Engineer: Which surface does this antibody Fv cover on the RelE/StbE replicon stabilization toxin from Archaeoglobaceae?

The target is: MKIYLDRDAAKQVKKLKEDERSRILRRIKALEVDPFLGKKLKGRENTYSLRVGKFRAIYEIHADRDEIWVLKIDLRSRVYDRI

The starting design is: VH: QVQLPESGPRLVKPSETLSLTCSVSGESINRPQATWTWIRQHPGKGLEWIGNIRHNGITNYSPSLKTRLTISIDTSKNQFYLRLNSATAADTAVYYCARPLFYYDVDYRSYGSEPVWGQGTTVTVSS VL: DIVMTQSPLSLPVTPGEPASISCRSSQSLLDDDGDNDVDWYLQKPGQSPQLLIYLTDERASGVPDRFSGSGSGTYFTLKISRVEAEDVGVYYCMQDLSGRYTFGQGTKVEIK

Predicted starting complex, target first:
């Protein structure tokens, strides 16, 4: 599956420190092979949460398009306040 | 190659409705994160954002135009539309449709969606 | 509404020389996430606008490295290190806050 970042996720990735960014992007890229690495979120269709240290990446699987959309990356407590 | 030609009447009388169509070719308008956008440029002036619409009909409008403005979409025709009521001479402009950048590659330093603009169409509001 | 103010509005240049365009917002472009980003567009004569810089300092596809963007908060800059004849046109900064765009007035770059 091809991975895309939404504008919010791209902005969030860009402002991370280099070591944190590299770790998050490596974990997100693993979704190409295993889209179900994250935990499914209740109450949202095809939406998952991937843990990377103190951060969470919220993503959607769009199987009909063969795509994964990363919607948001933020601190664990903050990411759930904003979805 | 993606193209966004604008079409519609080039002359509109004052108080009448300005109506334009953007015909999308080379990609599907039914793309959830894309915003299908109208922008205009008055003679000798800069760019003015009018508004946008998503595939599911959700819109954002410029506050200055909101009371006269309707943007709509028909995914079966791969088209979206601009309707501006009660036209005045101040609405004379070149009108563009556009699909801005909406996806980034995983490394964020490139993007998966090439932004595209129509060639623009001149609409004159005059008696 | 956020007003984007460009300076200068007209910029005659000699080829090979640097050029700088500034864009100031009427209020901070920091959103609830603390993000502030400006895009830059170039409209060449007789053409539709084209994306030049996104996310403040990332070059769009095919944009030469002589173009660079910077800034934060209320003040943003586009620089051209060595102006070439094909760089003539009108440059616009644009902000995107909550899906509502605002353009600057434009800076006309032309050869002296």
């Amino acid at each position: 599956m091809k991975i895309y970042l939404d504008r919010d996720a791209a902005k969030q990735v860009k402002k991370l420190k280099e070591d944190e960014r590299s770790r998050i992007l490596r974990r997100i890229k693993a979704l190409e092979v295993d889209p179900f690495l994250g935990k499914k979120l209740k109450g949202r269709e095809n939406t998952y949460s991937l843990r990377v240290g103190k951060f969470r990446a919220i993503y959607e699987i769009h199987a009909d398009r063969d795509e994964i959309w990363v919607l948001k990356i933020d601190l664990r407590s903050r990411v759930y306040d904003r979805i | 190659q993606v193209q966004l030609p604008e079409s519609g009447p080039r002359l509109v009388k004052p108080s009448e409705t300005l109506s334009l169509t953007c015909s999308v070719s080379g990609e599907s308008i039914n793309r959830p994160q894309a915003t299908w956008t109208w922008i205009r440029q008055h003679p000798g002036k800069g760019l003015e954002w009018i508004g946008n619409i998503r595939h599911n009909g959700i819109t954002n409008y410029s506050p200055s135009l909101k009371t006269r403005l309707t943007i709509s979409i028909d995914t079966s025709k791969n088209q979206f539309y601009l309707r501006l009521n009660s036209a005045t001479a101040a609405d004379t402009a070149v009108y563009y449709c556009a699909r801005p950048l909406f996806y980034y590659d995983v490394d964020y330093r490139s993007y998966g969606s090439e932004p595209v603009w129509g060639q623009g169409t001149t609409v004159t509001v005059s008696s | 509404d956020i007003v984007m103010t460009q300076s200068p509005l007209s910029l005659p240049v000699t080829p090979g020389e640097p050029a700088s365009i500034s864009c100031r917002s009427s209020q901070s472009l920091l959103d609830d996430d603390g993000d502030n980003d400006v895009d830059w567009y170039l409209q060449k004569p007789g053409q539709s606008p084209q994306l030049l810089i996104y996310l403040t300092d990332e070059r769009a596809s095919g944009v030469p490295d002589r173009f660079s963007g910077s800034g934060s908060g209320t003040y943003f800059t586009l620089k051209i290190s060595r102006v070439e004849a094909e760089d003539v046109g009108v440059y616009y900064c644009m902000q995107d806050l909550s899906g509502r765009y605002t353009f600057g007035q434009g800076t006309k770059v032309e050869i002296k």

Analyst: The heavy chain (HC) lies across the target's strands around Tyr4 and Trp69 and reaches the neighbouring helices. Acidic light chain (LC) loops face the target's basic Arg7, Lys11, Lys14 and Lys15. Numbering is sequential along each chain. All structures here are modelled, so every binding effect is a prediction rather than a measurement. Each design is compared with the parent, the best so far.

Engineer: Is HC Asp105Trp with LC Asp57Asn favourable or unfavourable for binding?

Analyst: Strongly unfavourable, as predicted. In the parent, HC Asp105 grazes target Tyr4 and Leu5, and LC Asp57 forms a salt bridge with target Lys14. The variant cannot be placed reliably, so added bulk and lost charge are both only possible causes.

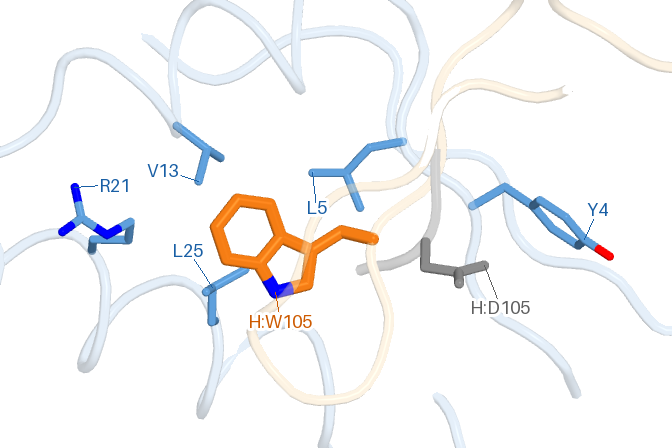
HC Asp105Trp near target Tyr4 and Leu5, with the old side chain gray, the new one orange and target residues blue. Dashes in these pictures mark polar contacts in a single prediction; the text follows the consensus of the predictions, so the two can differ.

Engineer: Do HC Gln33Gly and HC Ser113Gln make it bind better?

Analyst: Yes, predicted binding goes up, and this becomes the parent. Glycine gives up the glutamine's packing against target Trp69, HC position 113 has no persistent contact either way, and LC Asp32 stops resting against target Arg82. These contacts don't explain the gain.

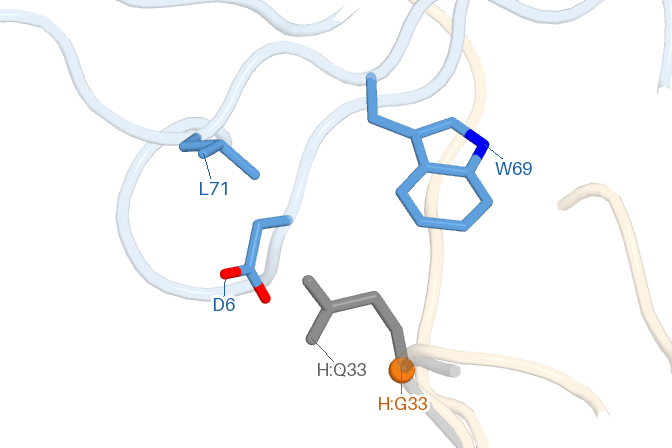
HC Gln33Gly near target Asp6, Trp69 and Leu71.

Engineer: I'm deciding whether to order HC Tyr104Ile with LC Asp39Glu. Better or worse?

Analyst: Much worse; predicted binding drops. HC Tyr104 makes a backbone hydrogen bond with target Leu5, lies along Leu5 through Arg7 and Ala10, and hydrogen bonds to Arg7, which LC Asp39 also holds by a salt bridge. The variant has no dependable placement. Swapping a flat ring for a branched chain, or lengthening the acid, may disturb this shared site.

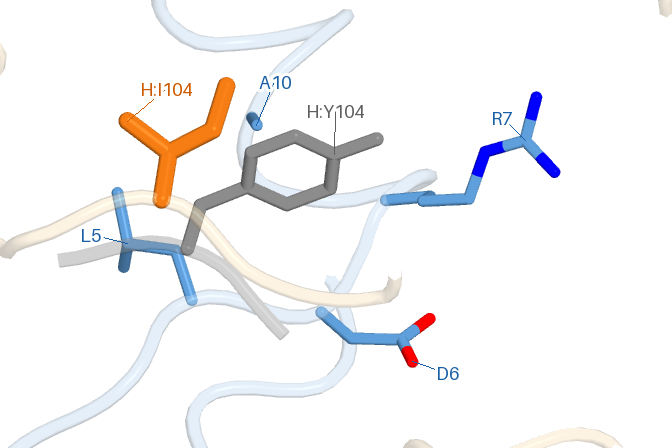
HC Tyr104Ile beside target Leu5, Asp6, Arg7 and Ala10.

Engineer: Would HC Tyr103Arg with HC Tyr104Phe bind better or worse than the parent?

Analyst: Neither; the prediction is about the same, so the parent stays. HC Arg103 keeps the packing on target Tyr4 and Trp69, leaves Asp6 and adds a salt bridge to Glu67. HC Phe104 retains the backbone bond and contact with target Arg7 and Ala10, but packs less widely and loses the hydrogen bond to Arg7. LC Asp37 now pairs with that arginine. Gains and losses may cancel.

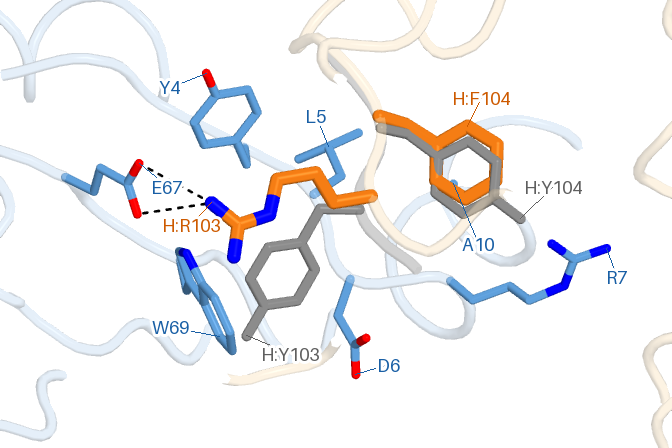
HC Tyr103Arg and Tyr104Phe near target Tyr4, Arg7, Glu67 and Trp69.

Engineer: How does predicted affinity change with HC Tyr103Ala and HC Tyr104Phe?

Analyst: It rises, and both substitutions carry forward. HC Phe104 behaves as before, while little HC Ala103 still reaches target Tyr4 and Trp69. Only position 103 differs from the previous design, so alanine outperforms arginine here, despite offering no salt bridge. Perhaps a small side chain lets the loop settle more comfortably against the strands.

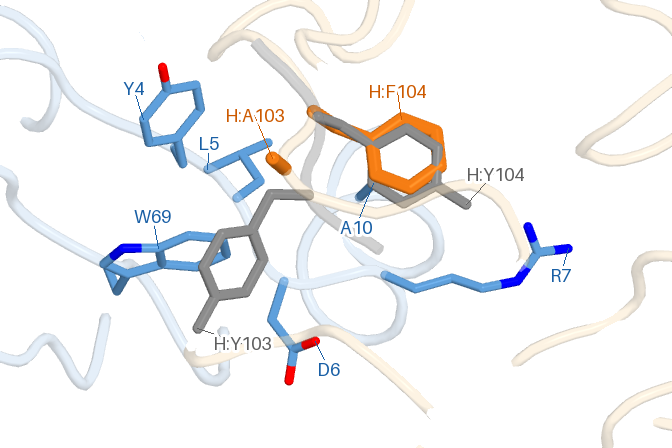
HC Tyr103Ala and Tyr104Phe near target Tyr4, Leu5, Arg7 and Trp69.

Engineer: Characterise the binding outcome of HC Arg31Leu with LC Asp33Tyr.

Analyst: Impaired binding is predicted. HC position 31 loses its salt bridge to target Glu67, though it also stops placing a positive charge beside Arg65. LC position 33 trades a salt bridge with target Arg82 for packing on Phe55 and Leu75. Contacts gained elsewhere, including LC Asp37 with target Lys11, apparently don't compensate.

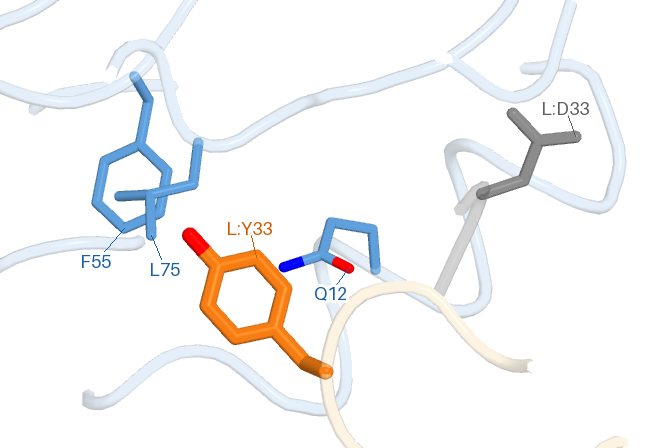
LC Asp33Tyr near target Gln12, Phe55 and Leu75, with the old binder laid onto the new pose.

Engineer: Is LC Asp33Tyr with LC Thr56Ala favourable or unfavourable?

Analyst: Very unfavourable in the prediction. The substitution at LC position 33 again removes the acid that pairs with target Arg82, while LC Thr56 has no lasting target contact to lose. The threonine might support its own loop, but with the binding arrangement uncertain, the contacts cannot settle the cause.

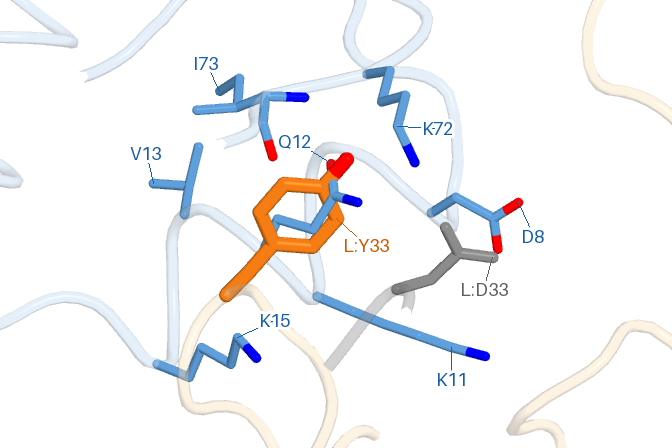
LC Asp33Tyr near target Asp8, Gln12, Lys15 and Lys72, with the variant laid onto the parent's pose.

Engineer: Do HC Phe104Trp and LC Leu55Arg improve binding?

Analyst: No, it is expected to bind far worse. HC Trp104 preserves the backbone bond and packs against target Leu5, Arg7 and Ala10. LC Leu55 nestles against target Lys11 and Lys14 and hydrogen bonds to Lys14 through backbone, whereas arginine only skims them. A positive charge among lysines is the likelier problem, although the tryptophan isn't cleared.

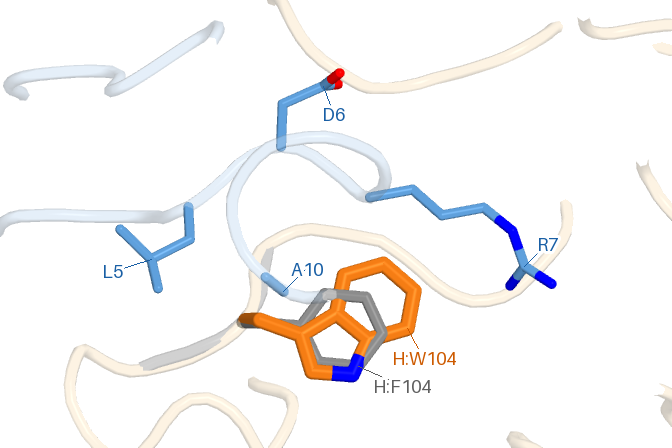
HC Phe104Trp beside target Leu5, Asp6, Arg7 and Ala10.

Engineer: If I order HC Leu101Lys with HC Phe104Pro, should I expect better or worse?

Analyst: Far worse, with no trustworthy model of the complex. Proline removes the ring lying on target Arg7 and Ala10 and lacks a backbone NH, which could disrupt pairing with Leu5. HC Leu101 just brushes target Arg7, so lysine there might add repulsion.

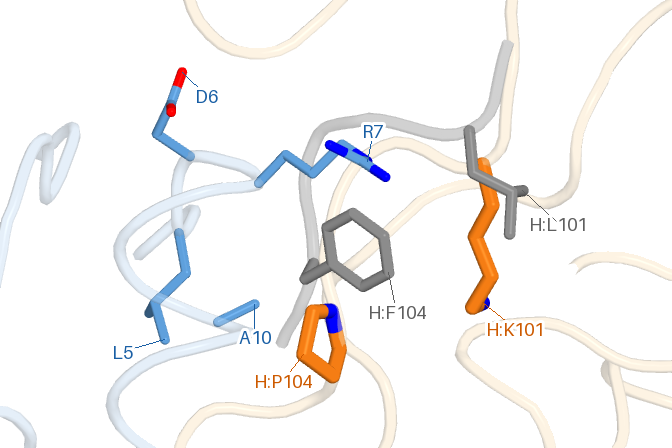
HC Phe104Pro and Leu101Lys near target Leu5, Asp6, Arg7 and Ala10.

Engineer: Would HC Gly33Tyr with LC Asp33Glu bind better or worse?

Analyst: Better than the parent in the prediction, so it takes over. Where glycine hardly reaches the target, HC Tyr33 lays its ring on Trp69 and Leu71 and hydrogen bonds to Glu60. LC Glu33 pairs with target Arg78 instead of Arg82 and gains a backbone hydrogen bond with Lys15. HC Phe104 and Val106 also pack more broadly. Either substitution could contribute.

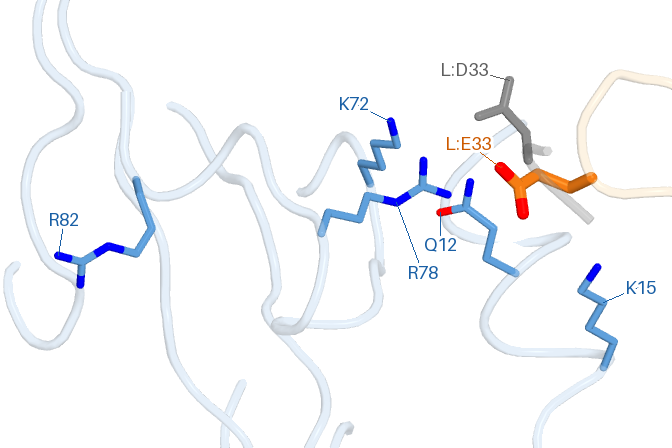
LC Asp33Glu near target Lys15, Arg78 and Arg82.

Engineer: What happens to predicted affinity with LC Asp32Ser and LC Asp35Glu?

Analyst: It holds steady, leaving the parent in place. LC position 32 makes no stable contact in either design. LC Asp35 rests against target Lys11 and Lys15, forming a salt bridge with the latter, while glutamate only grazes them. LC Glu33 also loses its bonds to target Lys15 and Arg78. Such exposed interactions may count for little.

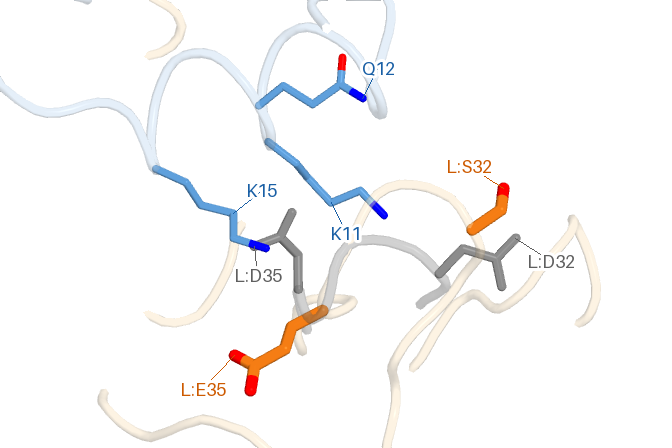
LC Asp35Glu and Asp32Ser near target Lys11, Gln12 and Lys15.

Engineer: Characterise HC Gly112Ser with LC Asp35Glu.

Analyst: Essentially unchanged predicted binding, and neither is kept. HC Ser112 lightly touches target Lys2 as well as the Tyr4 that glycine brushes. LC Glu35 packs against target Lys11 and Lys15 without the salt bridge, and LC Glu33 gains contact with Gln12. Again, that bridge looks dispensable.

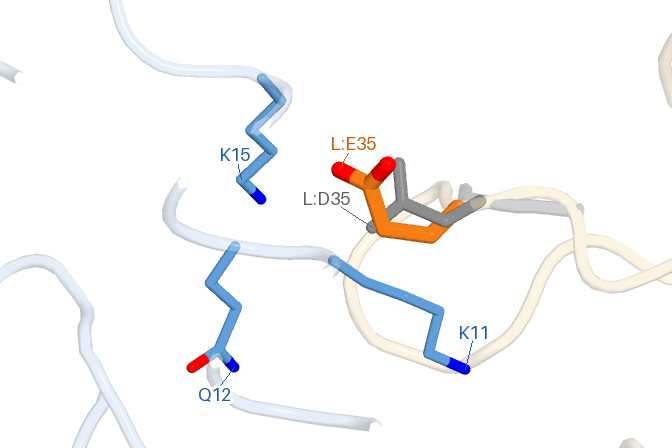
LC Asp35Glu near target Lys11, Gln12 and Lys15.

Engineer: Is LC Leu30Val with LC Glu33Tyr favourable or unfavourable?

Analyst: Neither; it looks neutral in the prediction and isn't adopted. LC position 30 stays clear of the target. LC Tyr33 exchanges the bonds to target Lys15 and Arg78 for packing on Asp8, Gln12 and Lys72, and HC Gln113 loses the hydrogen bond it makes to target Tyr4 in this parent. Tyrosine is tolerated here, so its earlier losses may reflect the accompanying substitutions or the different parent.

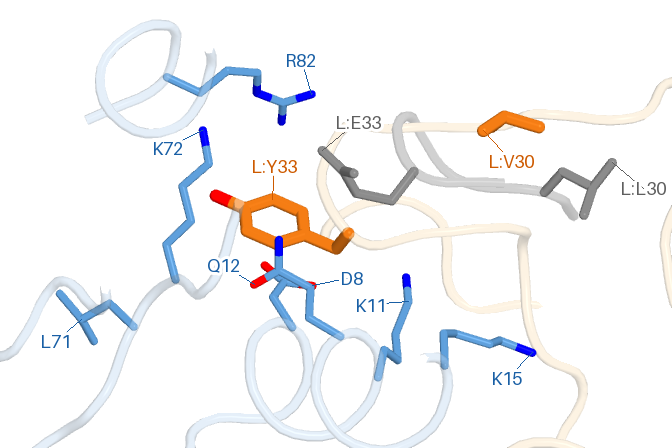
LC Glu33Tyr and Leu30Val near target Asp8, Gln12, Lys15 and Lys72.

Engineer: Do HC Tyr33Phe and HC Asp107Ala make it bind better?

Analyst: No, predicted binding is worse. HC Phe33 still covers target Trp69 and Leu71 and adds His62, but has no hydroxyl for Glu60. HC Ala107 gives up only a faint contact with target Leu25. The missing hydrogen bond is a plausible cause, though the aspartate could also help shape its loop.

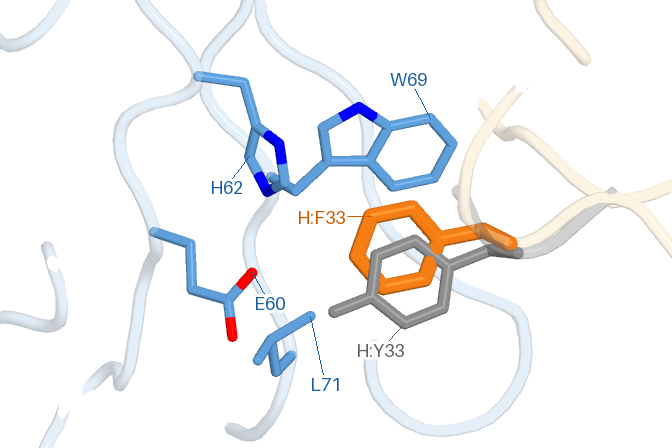
HC Tyr33Phe near target Glu60, His62, Trp69 and Leu71.

Engineer: Before I order HC Ala103Val with LC Gly34Ser, is it better or worse?

Analyst: Worse; predicted binding drops. HC Val103 meets the same target Tyr4 and Trp69 as alanine, and LC position 34 still only brushes target Lys15. However, HC Gln113 loses its bond to Tyr4, and LC Asp31 loses its salt bridge to Lys11, although LC Asp35 gains a backbone bond there. Valine's branching or the loss of glycine's flexibility might shift the loops.

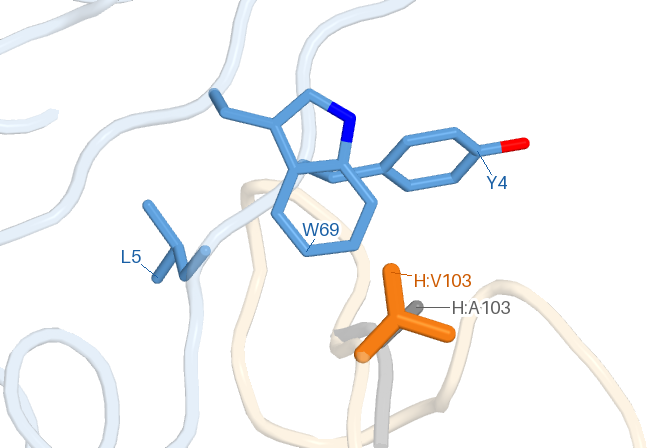
HC Ala103Val near target Tyr4, Leu5 and Trp69.

Engineer: Would LC Asp31Glu with LC Asp35Trp bind better or worse than the parent?

Analyst: Neither; about the same is predicted, so the parent stands. LC Glu31 moves away, shedding both attraction to target Lys11 and repulsion from Asp8. LC Trp35 replaces the Lys15 salt bridge with packing on that lysine and a backbone bond to Lys11. HC Gln113 again loses its bond to target Tyr4. This edge seems to accept quite different chemistry.

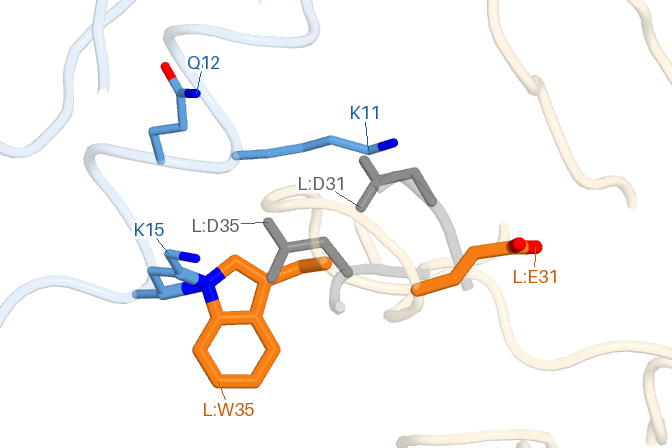
LC Asp35Trp and Asp31Glu near target Lys11, Gln12 and Lys15.

Engineer: Which design is best overall?

Analyst: The one that introduces HC Tyr33 and LC Glu33. Relative to the start, it carries HC Gln33Tyr, Tyr103Ala, Tyr104Phe and Ser113Gln, plus LC Asp33Glu. Its predicted binding is far better, and its interface is modelled with confidence.

Its sequence is: VH: QVQLPESGPRLVKPSETLSLTCSVSGESINRPYATWTWIRQHPGKGLEWIGNIRHNGITNYSPSLKTRLTISIDTSKNQFYLRLNSATAADTAVYYCARPLFAFDVDYRSYGQEPVWGQGTTVTVSS VL: DIVMTQSPLSLPVTPGEPASISCRSSQSLLDDEGDNDVDWYLQKPGQSPQLLIYLTDERASGVPDRFSGSGSGTYFTLKISRVEAEDVGVYYCMQDLSGRYTFGQGTKVEIK

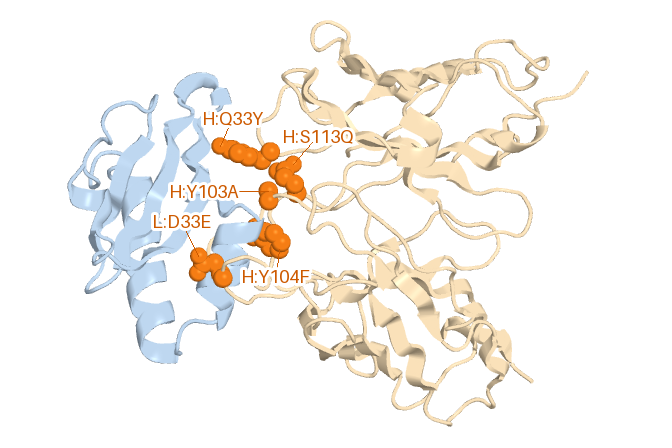
The whole final complex, with the target pale blue, the binder pale orange and side chains that differ from the start as orange spheres.

Engineer: So what does this target want from a binder?

Analyst: The predictions favour an HC loop paired through its backbone with target Leu5, with phenylalanine or tyrosine at HC 104 over Arg7 and Ala10, and a small alanine at HC 103. At HC 33 they favour tyrosine, offering a ring to target Trp69 and Leu71 and a hydroxyl to Glu60. HC Val106 and Tyr108, never varied, supply further packing against the helices.

Around that centre, they favour keeping charges complementary: LC Asp37 and Asp39 at target Arg7, LC Asp57 and Glu58 at Lys14, and HC Arg31 at Glu67. LC positions 30 to 33 and 35 appear more forgiving.

They argue against isoleucine or proline at HC 104, tryptophan at HC 105, and new positive charges at HC 101 or LC 55 beside the target's basic helix. Each of those warnings comes from paired substitutions, so the blame on any single residue remains an inference.